Engineer: The target is an ArsR family transcriptional regulator from Microbulbifer.

Target sequence: MEAIQLYKHLGEETRLRILLLIAAEDELCVCELTAATGESQPKISRHLGLLRQAGLLEDERRGKWVFYRIGRDVDAWAWEILATTLKSNPDCLAQDQKRLAAMGSRPKRMRHCSA

Starting minibinder: ARRRRRRRRRALARLIERLKRRLESAARRVDPRSSRAGRYIFAIELAEPAIREFENGDDDDDEEEVDALRNLVRVLARLL

Structure prediction before any mutation:
Amino acid sequence: MEAIQLYKHLGEETRLRILLLIAAEDELCVCELTAATGESQPKISRHLGLLRQAGLLEDERRGKWVFYRIGRDVDAWAWEILATTLKSNPDCLAQDQKRLAAMGSRPKRMRHCSA
Amino acid sequence: ARRRRRRRRRALARLIERLKRRLESAARRVDPRSSRAGRYIFAIELAEPAIREFENGDDDDDEEEVDALRNLVRVLARLL
Repeated sequence: MEAIQLYKHLGEETRLRILLLIAAEDELCVCELTAATGESQPKISRHLGLLRQAGLLEDERRGKWVFYRIGRDVDAWAWEILATTLKSNPDCLAQDQKRLAAMGSRPKRMRHCSA
Repeated sequence: ARRRRRRRRRALARLIERLKRRLESAARRVDPRSSRAGRYIFAIELAEPAIREFENGDDDDDEEEVDALRNLVRVLARLL
């Protein structure tokens, strides 16, 4: 992946937050991301599509759920950028992480999303 | 309830430390430029503050913190 393409996506606030949240949680579904970010589901789905098309995310279907993970072609240098960004900017996700934690852990989250 | 949460928090922090050590070992066995190496290093750095907070202070017995540690254990364990 070209560095400029990564920075283009990181320069958009919602995509930055999505990438950091997924990196920190290993995987998340659309329901978890909408709850964490406070954004609408159509907006989150659109950003996930852009990130998947770029190879920054991969998706996996498990039953009726689709989970997103950081793409397998995201090399170590890009992971280091994500790590440094989150470590040096903890407030970036402070509200997102609170909202996600309020959903509980899995499996509690998944029951909440099914309702 | 406070003492029980403190015991659970201590147990989770120890488990996180063991998982971190396993991730460090795993990271040494892969190409350091690879995606897998990056994912392992990210997880190691994610674990460090959780361990450090336990060592530096334990007046926080919030149920949210215990749940966050439990979730971190789940994330780290999935990578191994």

Analyst: The structures and outcomes discussed here are computed predictions, and real binding may differ.

Engineer: I'm worried that changing the binder's Arg39 to Lys and Leu46 to Phe might wreck binding. Should I be?

Analyst: Yes, binding is predicted to worsen. Lys39 still rests against target Trp79 but loses arginine's salt bridge to Asp26 and hydrogen bond to the Ile70 backbone. Phe46 keeps target Ala24 and adds Leu86. The lost polar contacts may be responsible, though neither substitution is isolated. The starting design remains our template, replaced only when a variant improves on it.

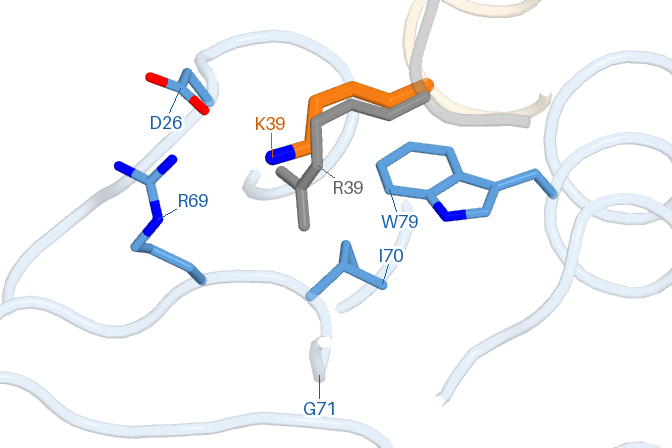
Arg39 to Lys near target Asp26, Ile70 and Trp79, with the old side chain gray, the new one orange and target residues blue. In every panel, a dashed line is a polar contact in that particular model; the text goes by what most predictions agree on, which may be fewer bonds.

Engineer: If we change Arg33 to Gln and Asn71 to Thr, do we lose affinity?

Analyst: Yes, predicted affinity falls sharply. In the template, Arg33 makes a backbone-to-backbone hydrogen bond with target Ala76, and Asn71 hydrogen-bonds to target Glu25. The variant cannot be placed reliably, so its contacts are unknown.

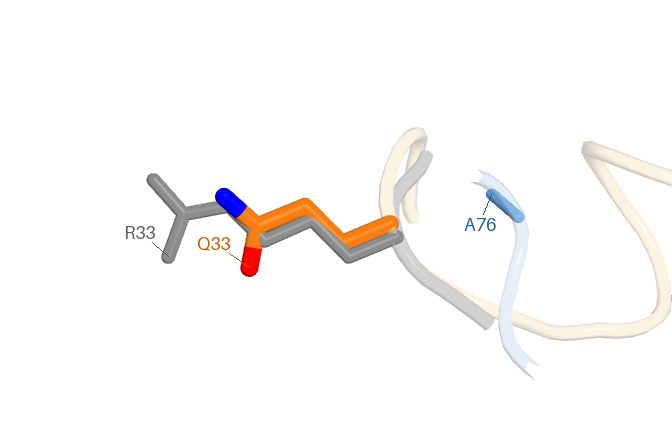
Arg33 to Gln beside target Ala76.

Engineer: Would ordering Asn71 to Asp give me a better binder?

Analyst: No, a far worse one is expected. The hydrogen bond to target Glu25 disappears, and Asp71 only grazes target Ser105. Aspartate lacks the amide's hydrogen bond donor, and its charge probably repels the glutamate.

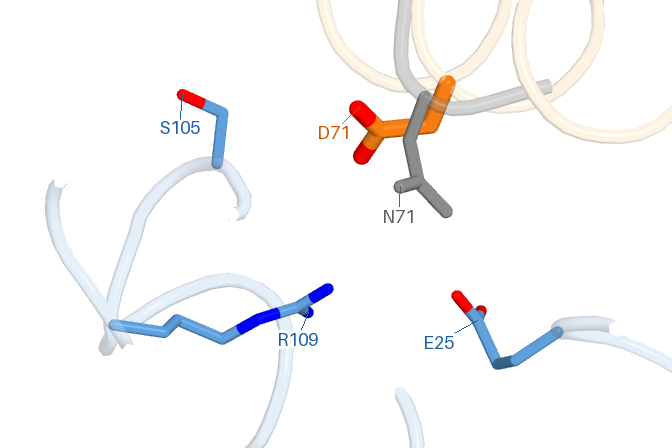
Asn71 to Asp with target Glu25, Ser105 and Arg109.

Engineer: Should I worry about Glu45 to Ala with Leu79 to Trp?

Analyst: No, predicted binding is about the same. Position 45 stays in marginal contact, while the binder's new Trp79 hydrogen-bonds to target Asp26, which leucine only brushed. Changes elsewhere may cancel out: for example, binder Glu48 gains a salt bridge to target Lys87, while binder Arg74 loses its bridge to Glu25. Neither substitution is kept.

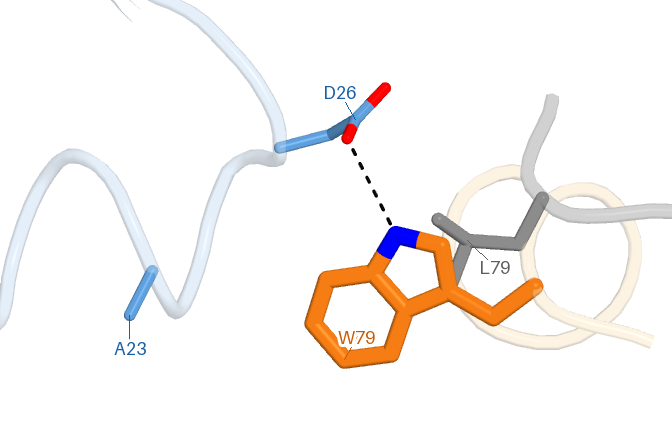
Binder Leu79 to Trp near target Ala23 and Asp26.

Engineer: Do Phe42 to His and Asn71 to Phe cost us affinity?

Analyst: Yes, a large loss is predicted, with no dependable bound arrangement. The template's Phe42 lies on a hydrophobic patch formed by target Ala23, Ala24, Trp79, Leu82 and Ala83. The more polar histidine probably suits it poorly, and Phe71 cannot hydrogen-bond to target Glu25. Either could be to blame.

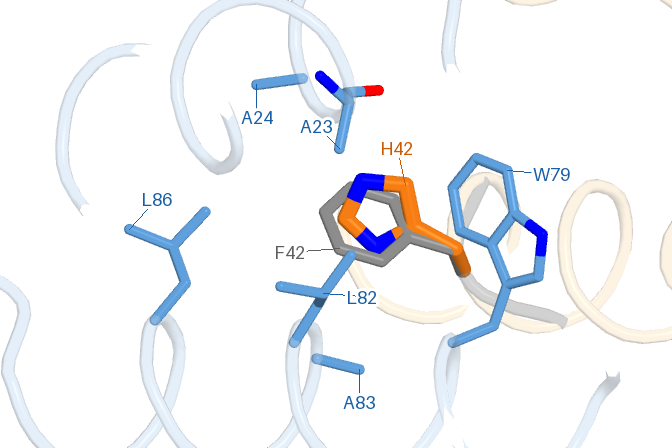
Phe42 to His, overlaid on the template's pose, among target Ala23, Ala24, Trp79 and Leu82.

Engineer: Would Glu53 to Arg give me a better binder than I have now?

Analyst: Yes, a better binder is predicted, and it becomes the template. Neither side chain makes a lasting contact with the target from this spot on helix 2, so the contacts don't explain the gain.

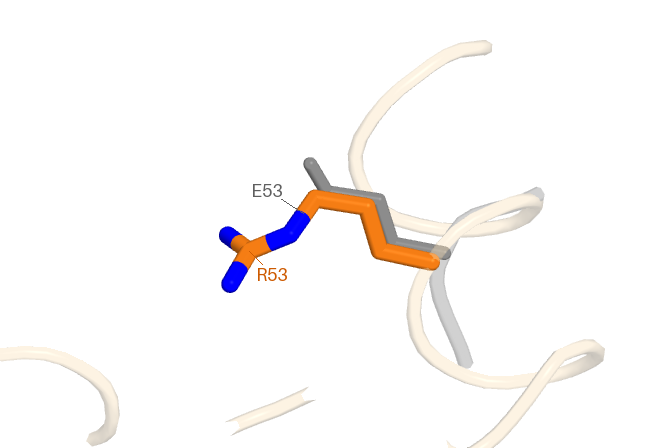
Glu53 to Arg, with no target residue close enough to draw.

Engineer: I'm worried Ser35 to Asp might ruin binding. Should I be?

Analyst: Yes, binding is expected to be far weaker. Ser35, on helix 2, hydrogen-bonds to target Trp79 and the backbone of target Arg72 and Val74. Aspartate merely leans on Arg72, suggesting that a larger, charged group cannot replace the small hydroxyl against this loop.

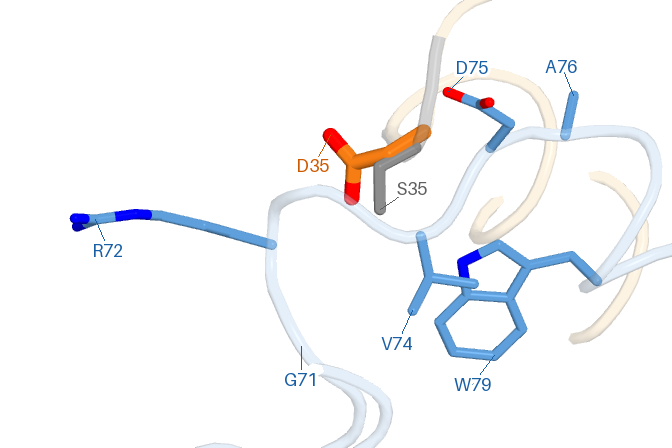
Ser35 to Asp beside target Arg72, Val74 and Trp79.

Engineer: If we change Val75 to Asn, do we lose affinity?

Analyst: Yes, modelled affinity falls. Both side chains sit against target Glu25 from helix 3, so the contacts offer no clear cause. Valine may provide a better nonpolar surface for the glutamate's carbon chain.

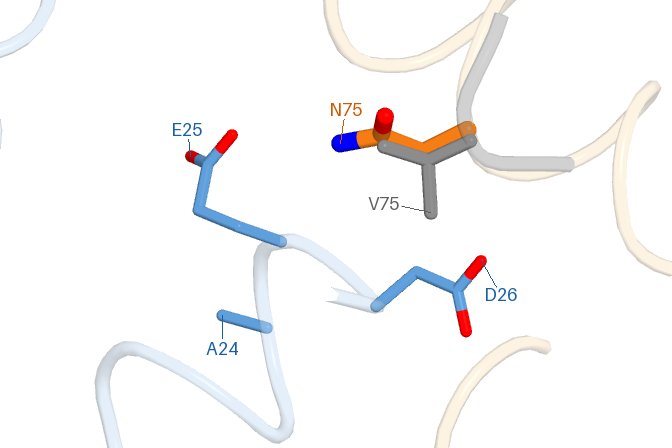
Val75 to Asn near target Ala24, Glu25 and Asp26.

Engineer: Would ordering Gly38 to Phe with Arg39 to Leu get me a better binder?

Analyst: No, it is predicted to be far worse, and its placement is uncertain. Gly38 skims target Ala76 and Trp79, perhaps leaving no room for a ring. Leucine also cannot reproduce Arg39's salt bridge to target Asp26.

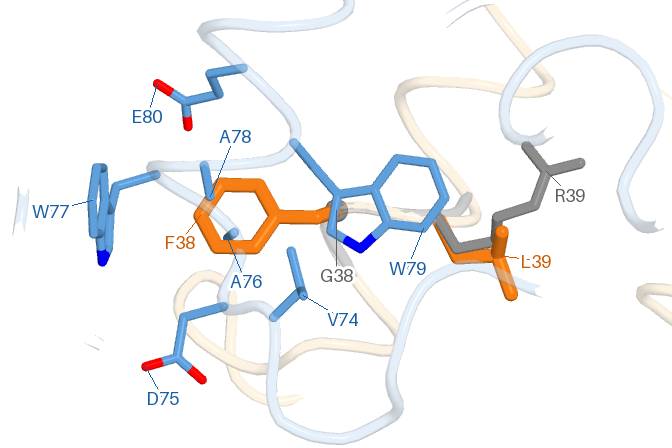
Gly38 to Phe and Arg39 to Leu, overlaid on the template's pose, near target Ala76 and Trp79.

Engineer: Should I fear for binding with Ala13 to Ile and Leu46 to Asn?

Analyst: No, they are predicted to enhance it, and both join the template. Position 13, on helix 1, has no stable target contact either way. Leu46 nestled against target Ala24, whereas Asn46 only brushes Ala24 and Leu86. A new salt bridge between binder Asp67 and target Lys108 may help, but the local contacts don't explain the improvement.

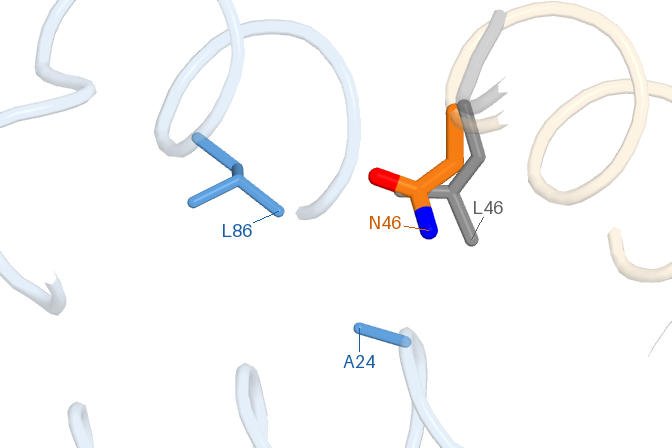
Leu46 to Asn beside target Ala24 and Leu86.

Engineer: Do we lose affinity with Asn71 to Trp?

Analyst: Yes, computed affinity drops steeply, even though tryptophan keeps a hydrogen bond to target Glu25 and presses against it and Arg106. Binder Asp67 loses its bridge to target Lys108. The bulky ring may shift helix 3, so a hydrogen bond alone seems insufficient here.

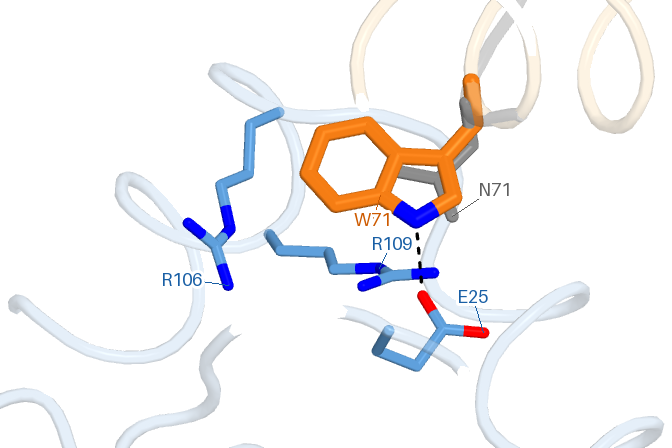
Asn71 to Trp with target Glu25, Arg106 and Arg109.

Engineer: Would Arg39 to Phe plus Arg74 to Ser be a better binder to order?

Analyst: No, a much worse one is predicted, without a trustworthy bound structure. In the template, Arg39 pairs with target Asp26 and hydrogen-bonds to the Ile70 backbone, while binder Arg74 pairs with target Glu25. Both arginines also lie near positive target residues, but losing the salt bridges probably outweighs any relief from repulsion.

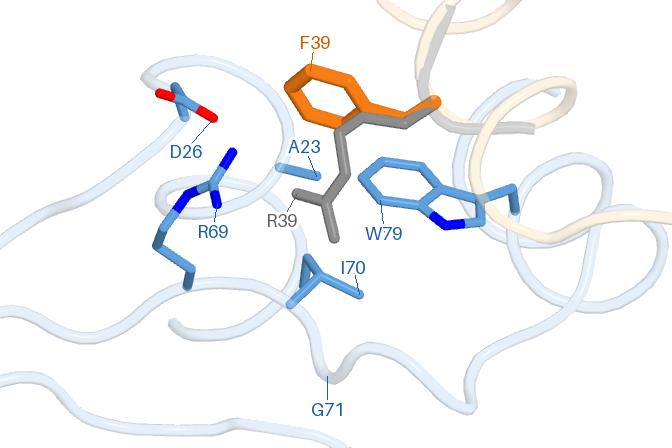
Arg39 to Phe, overlaid on the template's pose, near target Asp26, Arg69, Ile70 and Trp79.

Engineer: I'm worried Glu45 to Ala and Pro49 to Val might spoil binding. Should I be?

Analyst: No, binding is expected to improve, and both enter the template. Glu45 hardly reached target Ala83, but alanine fits against Ala83 and Lys87. Val49 meets target Leu86, where proline had no steady contact. Binder Phe42 also reaches that leucine, and binder Asn46 hydrogen-bonds to the target's Ala24 backbone, though some polar contacts elsewhere disappear. Removing proline may let helix 2 settle closer, but the credit belongs to the pair.

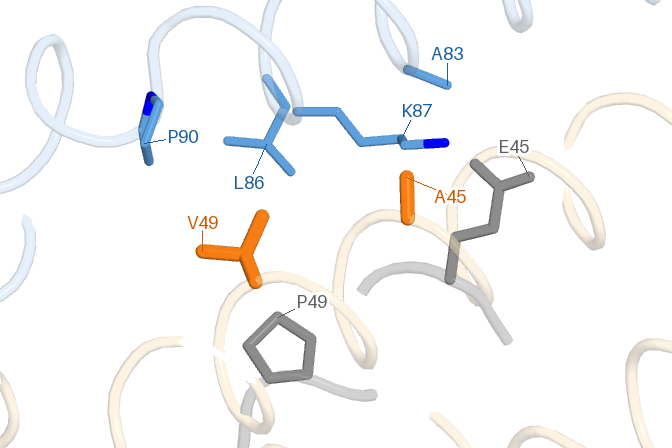
Glu45 to Ala and Pro49 to Val with target Ala83, Leu86 and Lys87.

Engineer: If we change Arg33 to Gly and Glu64 to Asn, does affinity suffer?

Analyst: No, predicted affinity is kept, and the template stays. Gly33 loses the backbone hydrogen bond to target Ala76, which therefore looks dispensable. Asn64 rests on target Ala101 as glutamate did.

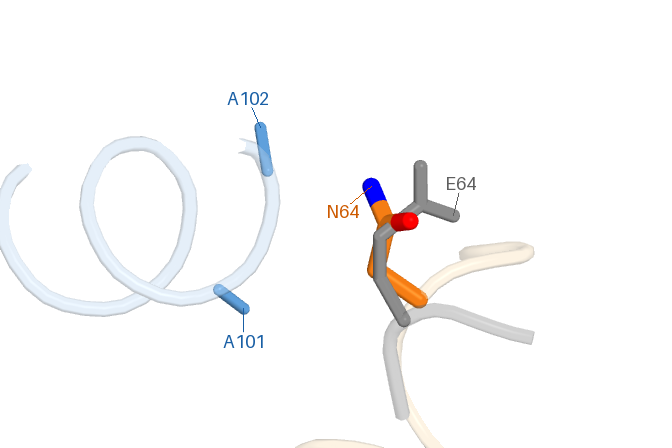
Glu64 to Asn beside target Ala101 and Ala102.

Engineer: Would ordering Ser34 to Thr improve on what I have?

Analyst: No, an equivalent binder is expected, so serine stays. Either loop residue only grazes target Ala76. Binder Arg33 loses its bond to that alanine, while gains elsewhere, including binder Val49 reaching target Pro90, bring no clear benefit.

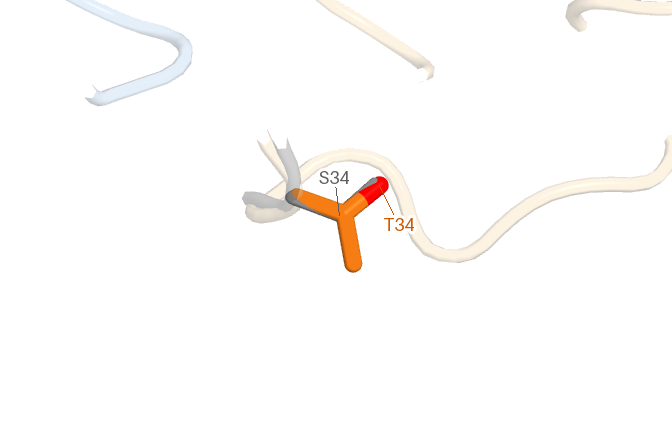
Ser34 to Thr, with no target residue near enough to show.

Engineer: Should I worry about Ile41 to Val with Glu64 to Asn?

Analyst: No, they seem to leave predicted binding alone, and neither is kept. Val41 retains isoleucine's contact with target Glu80, and Asn64 still meets target Ala101, so shorter side chains appear adequate.

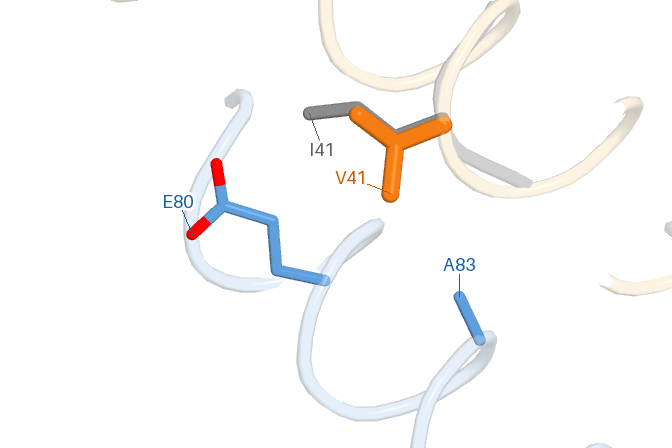
Ile41 to Val near target Glu80 and Ala83.

Engineer: Which design is best overall?

Analyst: The template carrying Ala13 to Ile, Glu45 to Ala, Leu46 to Asn, Pro49 to Val and Glu53 to Arg. It is predicted to bind far better than the start, with a confidently modelled interface.

Its sequence: ARRRRRRRRRALIRLIERLKRRLESAARRVDPRSSRAGRYIFAIANAEVAIRRFENGDDDDDEEEVDALRNLVRVLARLL

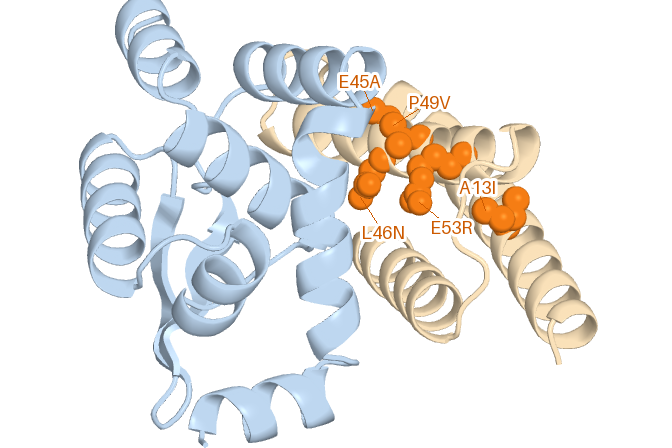
The final complex, with the target pale blue, the binder pale orange and side chains that differ from the start as orange spheres.

Engineer: What does this target want from a binder?

Analyst: On helix 2, the predictions favor a small hydroxyl at Ser35 for the target's loop backbone, Arg39 reaching target Ile70 and Trp79, and aromatic Phe42 on the hydrophobic patch. Compact, nonpolar Ala45 and Val49 extend the packing across target Ala83, Leu86 and Lys87, while binder Asn46 bonds to the target's Ala24 backbone. Apart from Ser35, these preferences rest on paired substitutions.

On helix 3, they favor a small neutral amide at Asn71 and nonpolar Val75 against target Glu25. Binder Arg78, never varied, supplies a salt bridge to target Asp26. Binder positions 33, 34, 41 and 64 tolerate the changes tried. The predictions argue against aspartate at 35 or 71, a bulky ring at 71 and asparagine at 75, and less certainly against replacing Gly38, Arg39, Phe42 or Arg74 in the binder.